Side-chain changes in a minibinder for a Paenibacillus methyltransferase

The target is a class I SAM-dependent methyltransferase from Paenibacillus: MPRSFANQGAFASLVATNWPERLLDCAAFDPTCLTFVSVLGLSYYLPQEAFIRLLRKLANLLPAGSGLAYDYPDELTFTPKAGERARKQVMMAAQAGEPMVSSYSSAELESLLEEAGLLAYEHLTPAVIDARLLAACNASRTGEPLAAFDNVHYCLAVKRS

The starting design is a minibinder of 63 residues: MTREEIREKLEEEADKQGVDIDDIFDEINELLKESELDSDEEEARLYFYMSILVNIFQISNLS

Folding the sequences together gives this model.
């Protein structure tokens, strides 16, 4: 039987702050409800070990059937092969004193989450996002088209029972 | 957030970008049709796609 995802107050707070300690300390989280958790926009600013610990903690807290969305910069992000927008963002973040510090392999993250019972349901690359989520809205826009950020991948994982 | 609350957020962000929300949901619905449906999987994918678009639109507003 399908179950609707319950809104827990923590979800809105998580999106607004993106601070791992606040996520882990949220008293409103009810582990008996199906939950959708999003940690988008966070992985670049954490050391790899800290982000991995966060994902493992979320994986262990989530009830069976709950979803987790995360994004990450791919392994090319800090190399000359990165897209021009990604290279600009890395430079601008460092100049603002908020350096981007981590990149990831999709295989490593998916394997780590699978060990905690979170199975990869979907993985979207920048090209797929442009082609599959932004095409119609860009066709109706005037001006510069919206684009996915270079080298940032988006993943959906779901907790198995 | 409830499904309705994240939809409202997406509508707000789409409006800031001059994007018709109907175009957004036409594309989302095409993606959902391509999957063989488990209702829980369909719901998780709906939340996922809406969250991605909110994130991308917010970044575009900042640049």

The site combines a largely hydrophobic strand surface, including target F36, L124 and Y154, with a helical stretch around target R132 and L133. Binder helix 3 lies against the strands, setting F48 among nonpolar side chains while R45 and Y49 bond to target E122. Helix 2 meets the helical stretch, and helix 1 reaches target loop residues R141 and L146.

All structures and binding effects here are computed, not measured. Each round alters the best design so far, called the baseline, and every change refers to a binder residue.

In round 1, upon the change I52V, the complex is predicted to form more readily. In helix 3, I52 rests against target L133 and Y154, whereas valine, one methyl group smaller, meets target L124 and Y154. Binder D23, I56 and F57 also gain contacts with target C137, I129 and L134, respectively, suggesting that the smaller side chain lets the binder settle closer. I52V enters the baseline.

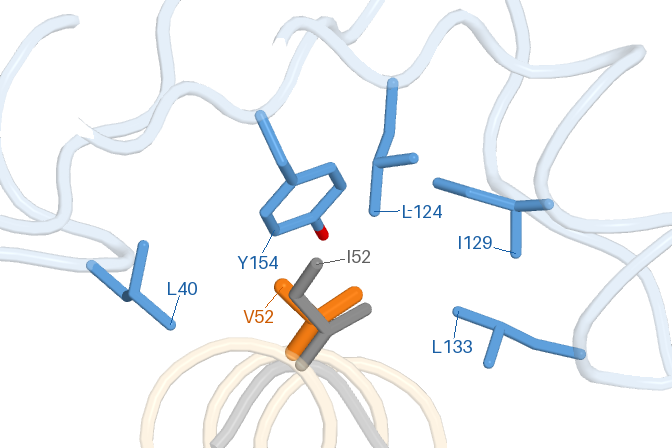
I52V near target L124, L133 and Y154, with the old side chain gray, the new one orange and target residues blue. Here and below, any dashes link polar atoms that lie close in one sampled model; the description keeps to bonds found in a majority of the models.

For round 2, consider E43N. Predicted affinity is neither appreciably raised nor lowered. The helix 3 glutamate lies against target F11, while asparagine only grazes target F36, and binder L53 loses touch with target L133. These contacts seem dispensable, and the baseline stands.

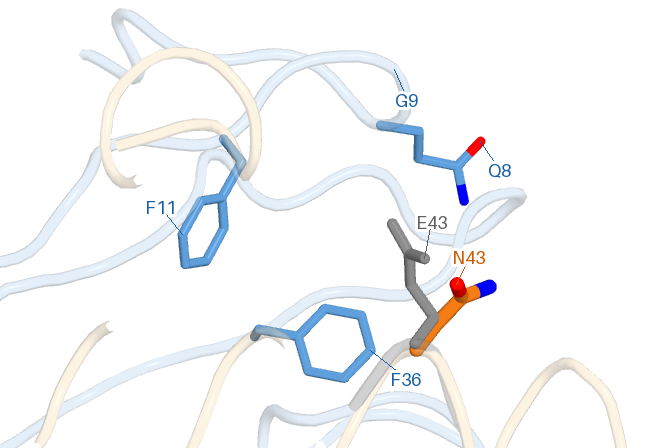
E43N with target F11 and F36.

The round 3 variant, carrying R3E and E27K, is seemingly no different as a binder when modelled with the target. Position 3 makes no lasting contact in either form. In helix 2, E27 hydrogen-bonds to the backbone of target L134, A135 and A136; lysine instead leans on target R132, and the binder shifts. A new contact between binder I56 and target L134 may offset the losses. Neither change is kept.

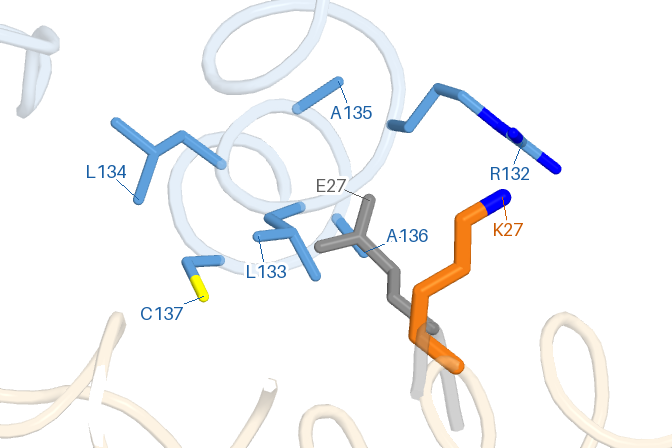
E27K beside target residues R132 to C137.

In round 4, as a result of D40F, V52F and N55L, predicted affinity decreases sharply. D40 is peripheral, but V52 sits against target L124 and Y154, and N55 hydrogen-bonds to that tyrosine. Phenylalanine may crowd position 52, and leucine cannot supply the bond. The variant cannot be placed reliably, however, so the cause is uncertain. All three changes are dropped.

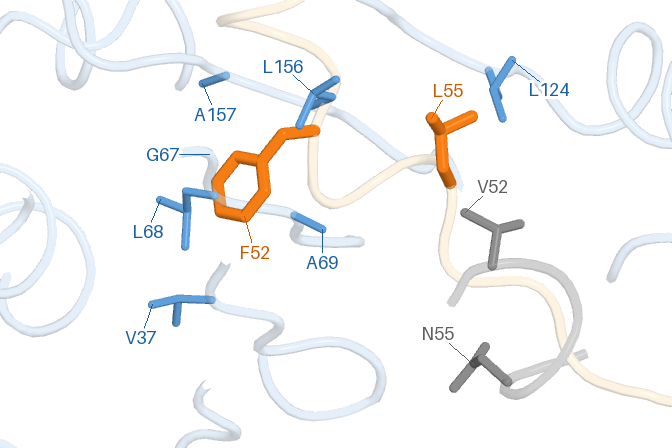
V52F and N55L laid onto the baseline pose, with target A69, L124 and L156.

Upon making Q17E, E43Q and V52S in round 5, the complex is expected to form far less readily. In the baseline, Q17 meets target R141 and L146, E43 meets target F11, and V52 covers the strands. No dependable arrangement emerges for the variant. Small, polar serine plausibly fits poorly against target L124 and Y154, though its effect is not isolated. The baseline is retained.

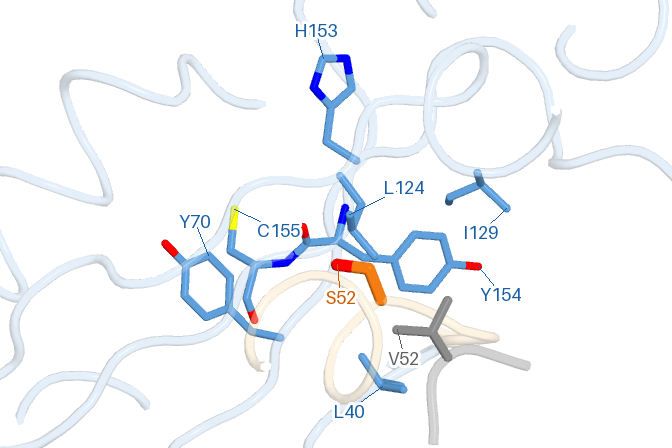
V52S superimposed on the baseline pose, with target L124, I129 and Y154.

Consider D40S in round 6. Computed affinity stays about level with the baseline. Aspartate only brushes target R3 and L34, and serine brushes just the latter, so the negative charge appears to contribute little. Binder F57 also parts from target L134. The change is set aside.

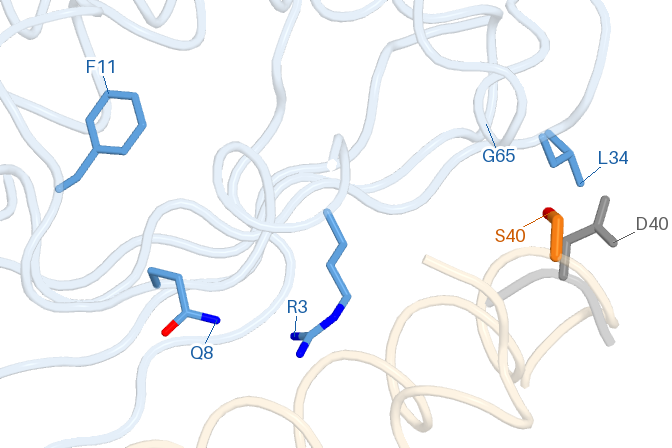
D40S with target R3 and L34.

The M1E variant of round 7, modelled with the target, appears to be a far weaker binder. M1, in the binder's opening loop, shares a backbone hydrogen bond with target S13; glutamate touches that serine without the bond. The binder shifts, and its L53 and F57 lose target L133 and L134. Glutamate has the same backbone groups, so the effect is probably indirect, and the contacts do not fully explain its size. Methionine stays.

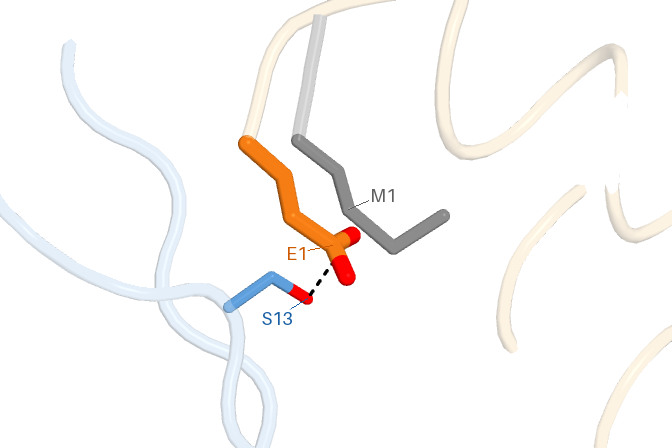
M1E beside target S13.

With Q17E, L31Y and E43A in round 8, predicted affinity roughly holds. E17 keeps the backbone hydrogen bond to target R141 and adds a salt bridge with it. Y31 retains target R132 but loses L133, and A43 gives up target F11. The binder shifts, and gains and losses may cancel: an added salt bridge need not improve the whole design. None of the changes is carried forward.

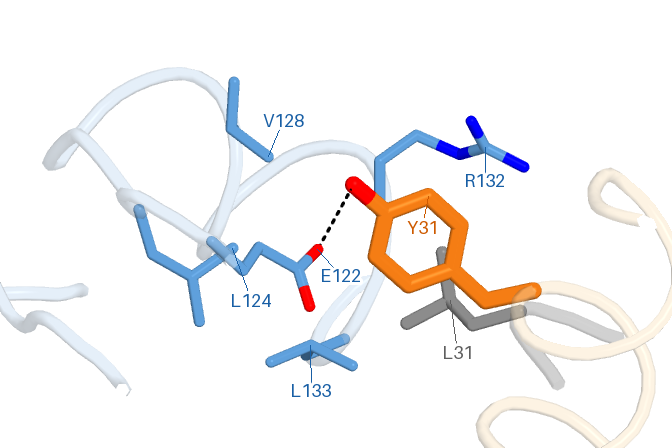
L31Y with target R132 and L133.

In round 9, upon introducing T2I and Y49F, the complex is predicted to form much less readily. T2 scarcely reaches target F11, whereas Y49 lies against target L124 and L133 and hydrogen-bonds to target E122. Phenylalanine lacks the hydroxyl for that bond. This is one possible cause, but the variant has no trustworthy placement and T2I may contribute. Both changes are discarded.

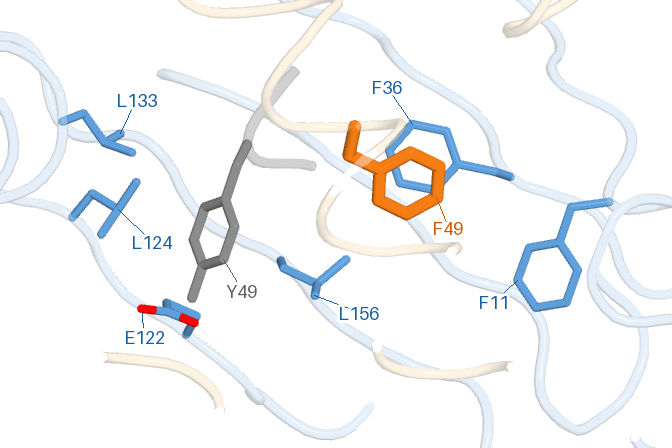
Y49F laid onto the baseline pose, with target E122, L124 and L133.

For round 10, consider S39Q, R45Y and N55R. Predicted affinity is greatly lowered. S39 has no stable partner, but R45 forms a salt bridge with target E122, which tyrosine cannot replace. Arginine may also be too long for the place N55 occupies beside target L40 and Y154. Without a reliable model of the complex, both explanations remain conjecture. The baseline is unchanged.

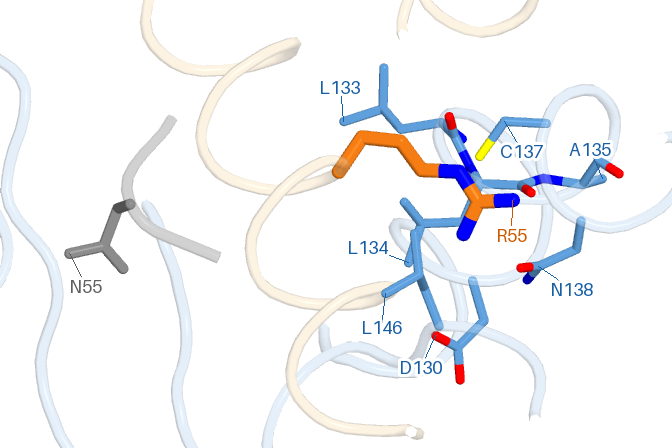
N55R superimposed on the baseline pose, with target L133, L134 and C137.

The round 11 variant, with E27Q, Y49L and F57L, is modelled to bind about as well as the baseline. Q27 moves its hydrogen bonding to the backbone of target R132, and L57 keeps target L146 but loses L134. L49 retains only target L133, giving up the bond to target E122. That bond thus seems dispensable here, so its loss alone is a doubtful explanation for round 9. The changes are not adopted.

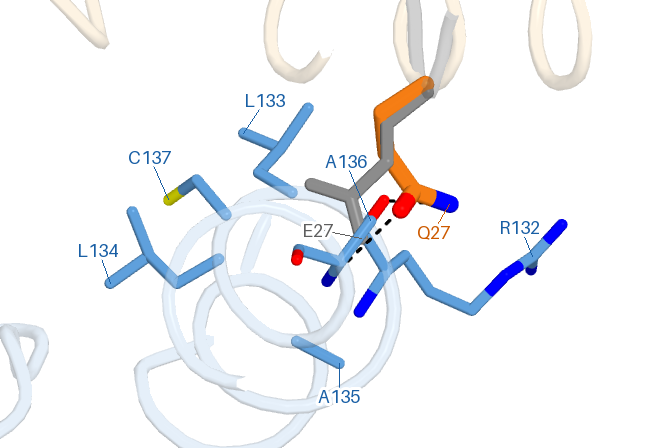
E27Q with target R132, L133 and A136.

As a result of E27K and S51H in round 12, predicted affinity increases. K27 trades hydrogen bonds to the target backbone for packing against target R132 and A136. S51 hardly reaches the strands, while the larger histidine rests on target F36 and S38 and hydrogen-bonds to target S13. Histidine may be filling a gap, particularly since E27K brought no gain alongside R3E, but neither change is tested alone. Both join the baseline.

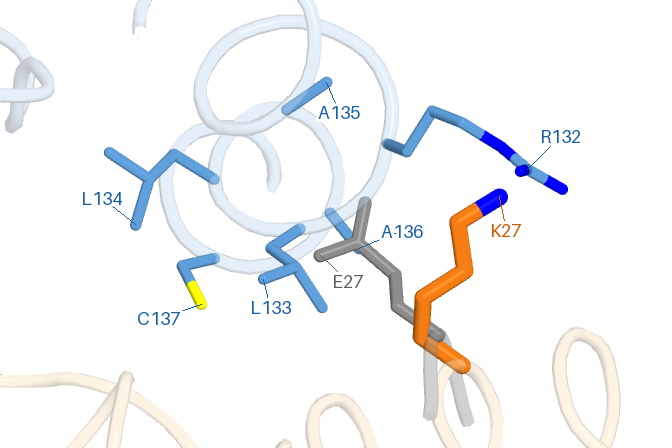
E27K with target R132, A136 and their neighbours.

Upon the change N55H in round 13, the complex is predicted to form about as readily. Like asparagine, histidine touches target L40 and hydrogen-bonds to target Y154, so its polar ring appears to do the amide's job. Asparagine remains.

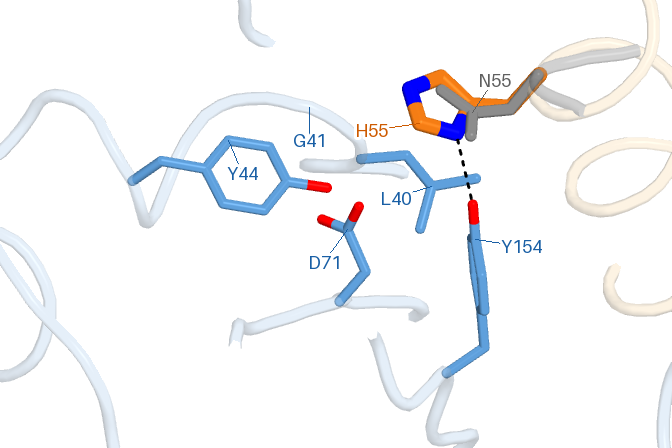
N55H with target L40 and Y154.

Consider E5S and F48E in round 14. Computed affinity falls far below the baseline. Position 5 has no persistent contact before or after. F48 nestles among target F36, A69, L124, Y154, C155 and L156; glutamate instead hydrogen-bonds to target Y121 and the backbone of target L68, and the binder docks differently. The likely cause is the cost of putting a charge in a hydrophobic pocket. Neither change is kept.

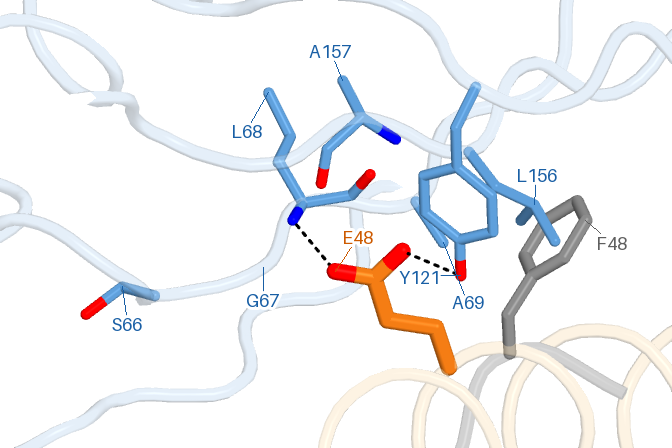
F48E with target G67, L68, A69 and Y121.

The round 15 variant, carrying R3I, L31I and Y47R, is seemingly a stronger binder in the model. Position 3 still has no regular partner, and I31 keeps target R132 while losing L133. R47 retains the tyrosine's contact with target F36 but gives up target F11 and S13. Binder Y49 regains target L124, and binder H51 loses its bond to target S13. These contacts, mostly losses, do not readily explain the gain. All three changes enter the baseline.

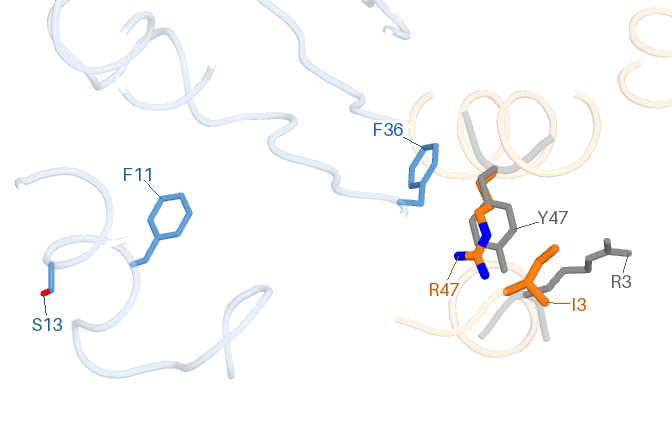
Y47R and R3I with target F11, S13 and F36.

With N55H and I59E in round 16, predicted affinity essentially holds. H55 preserves the hydrogen bond to target Y154 and adds contact with target L40 and G41. E59 lies against target F149 as isoleucine does, perhaps through its methylene groups. The baseline stands.

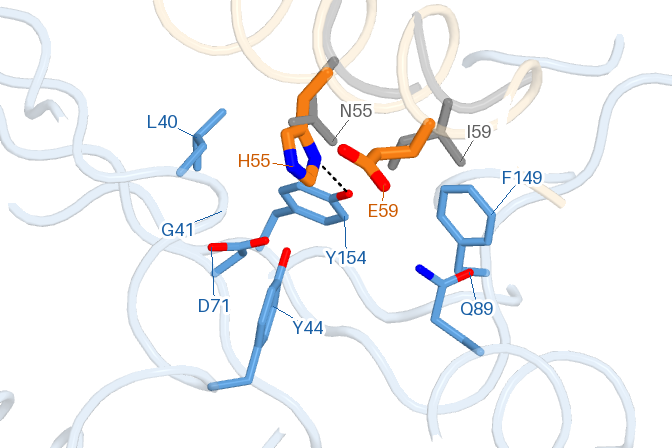
N55H and I59E with target L40, G41, F149 and Y154.

The best design overall carries R3I, E27K, L31I, Y47R, S51H and I52V. It is predicted to bind far better than the starting design, with a confidently modelled interface.

Its sequence is: MTIEEIREKLEEEADKQGVDIDDIFDKINEILKESELDSDEEEARLRFYMHVLVNIFQISNLS

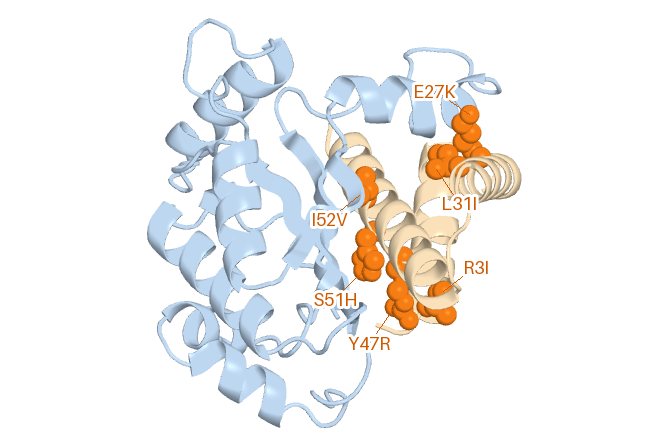
The whole final complex, with the target pale blue, the binder pale orange and side chains that differ from the start as orange spheres.

For this target, the predictions favor an interface built on binder helix 3. Its core is an aromatic F48 in the hydrophobic strand pocket and a small, nonpolar V52 against target L124 and Y154. Around these sit a positive R45 paired with target E122, tyrosine or possibly leucine at 49, histidine at 51 over target F36 and S38, and asparagine or histidine at 55 to bond with target Y154. Binder I56 and F57 extend the hydrophobic surface, while binder K27, I31 and E34 gather around target R132. Binder positions 40, 43 and 59 tolerate some polar substitutions.

The predictions disfavor glutamate in place of binder M1. On the less certain evidence of combined changes, they also argue against a charge at binder position 48, a bulky or polar residue at 52, leucine or arginine at 55, phenylalanine at 49, and loss of the arginine at 45.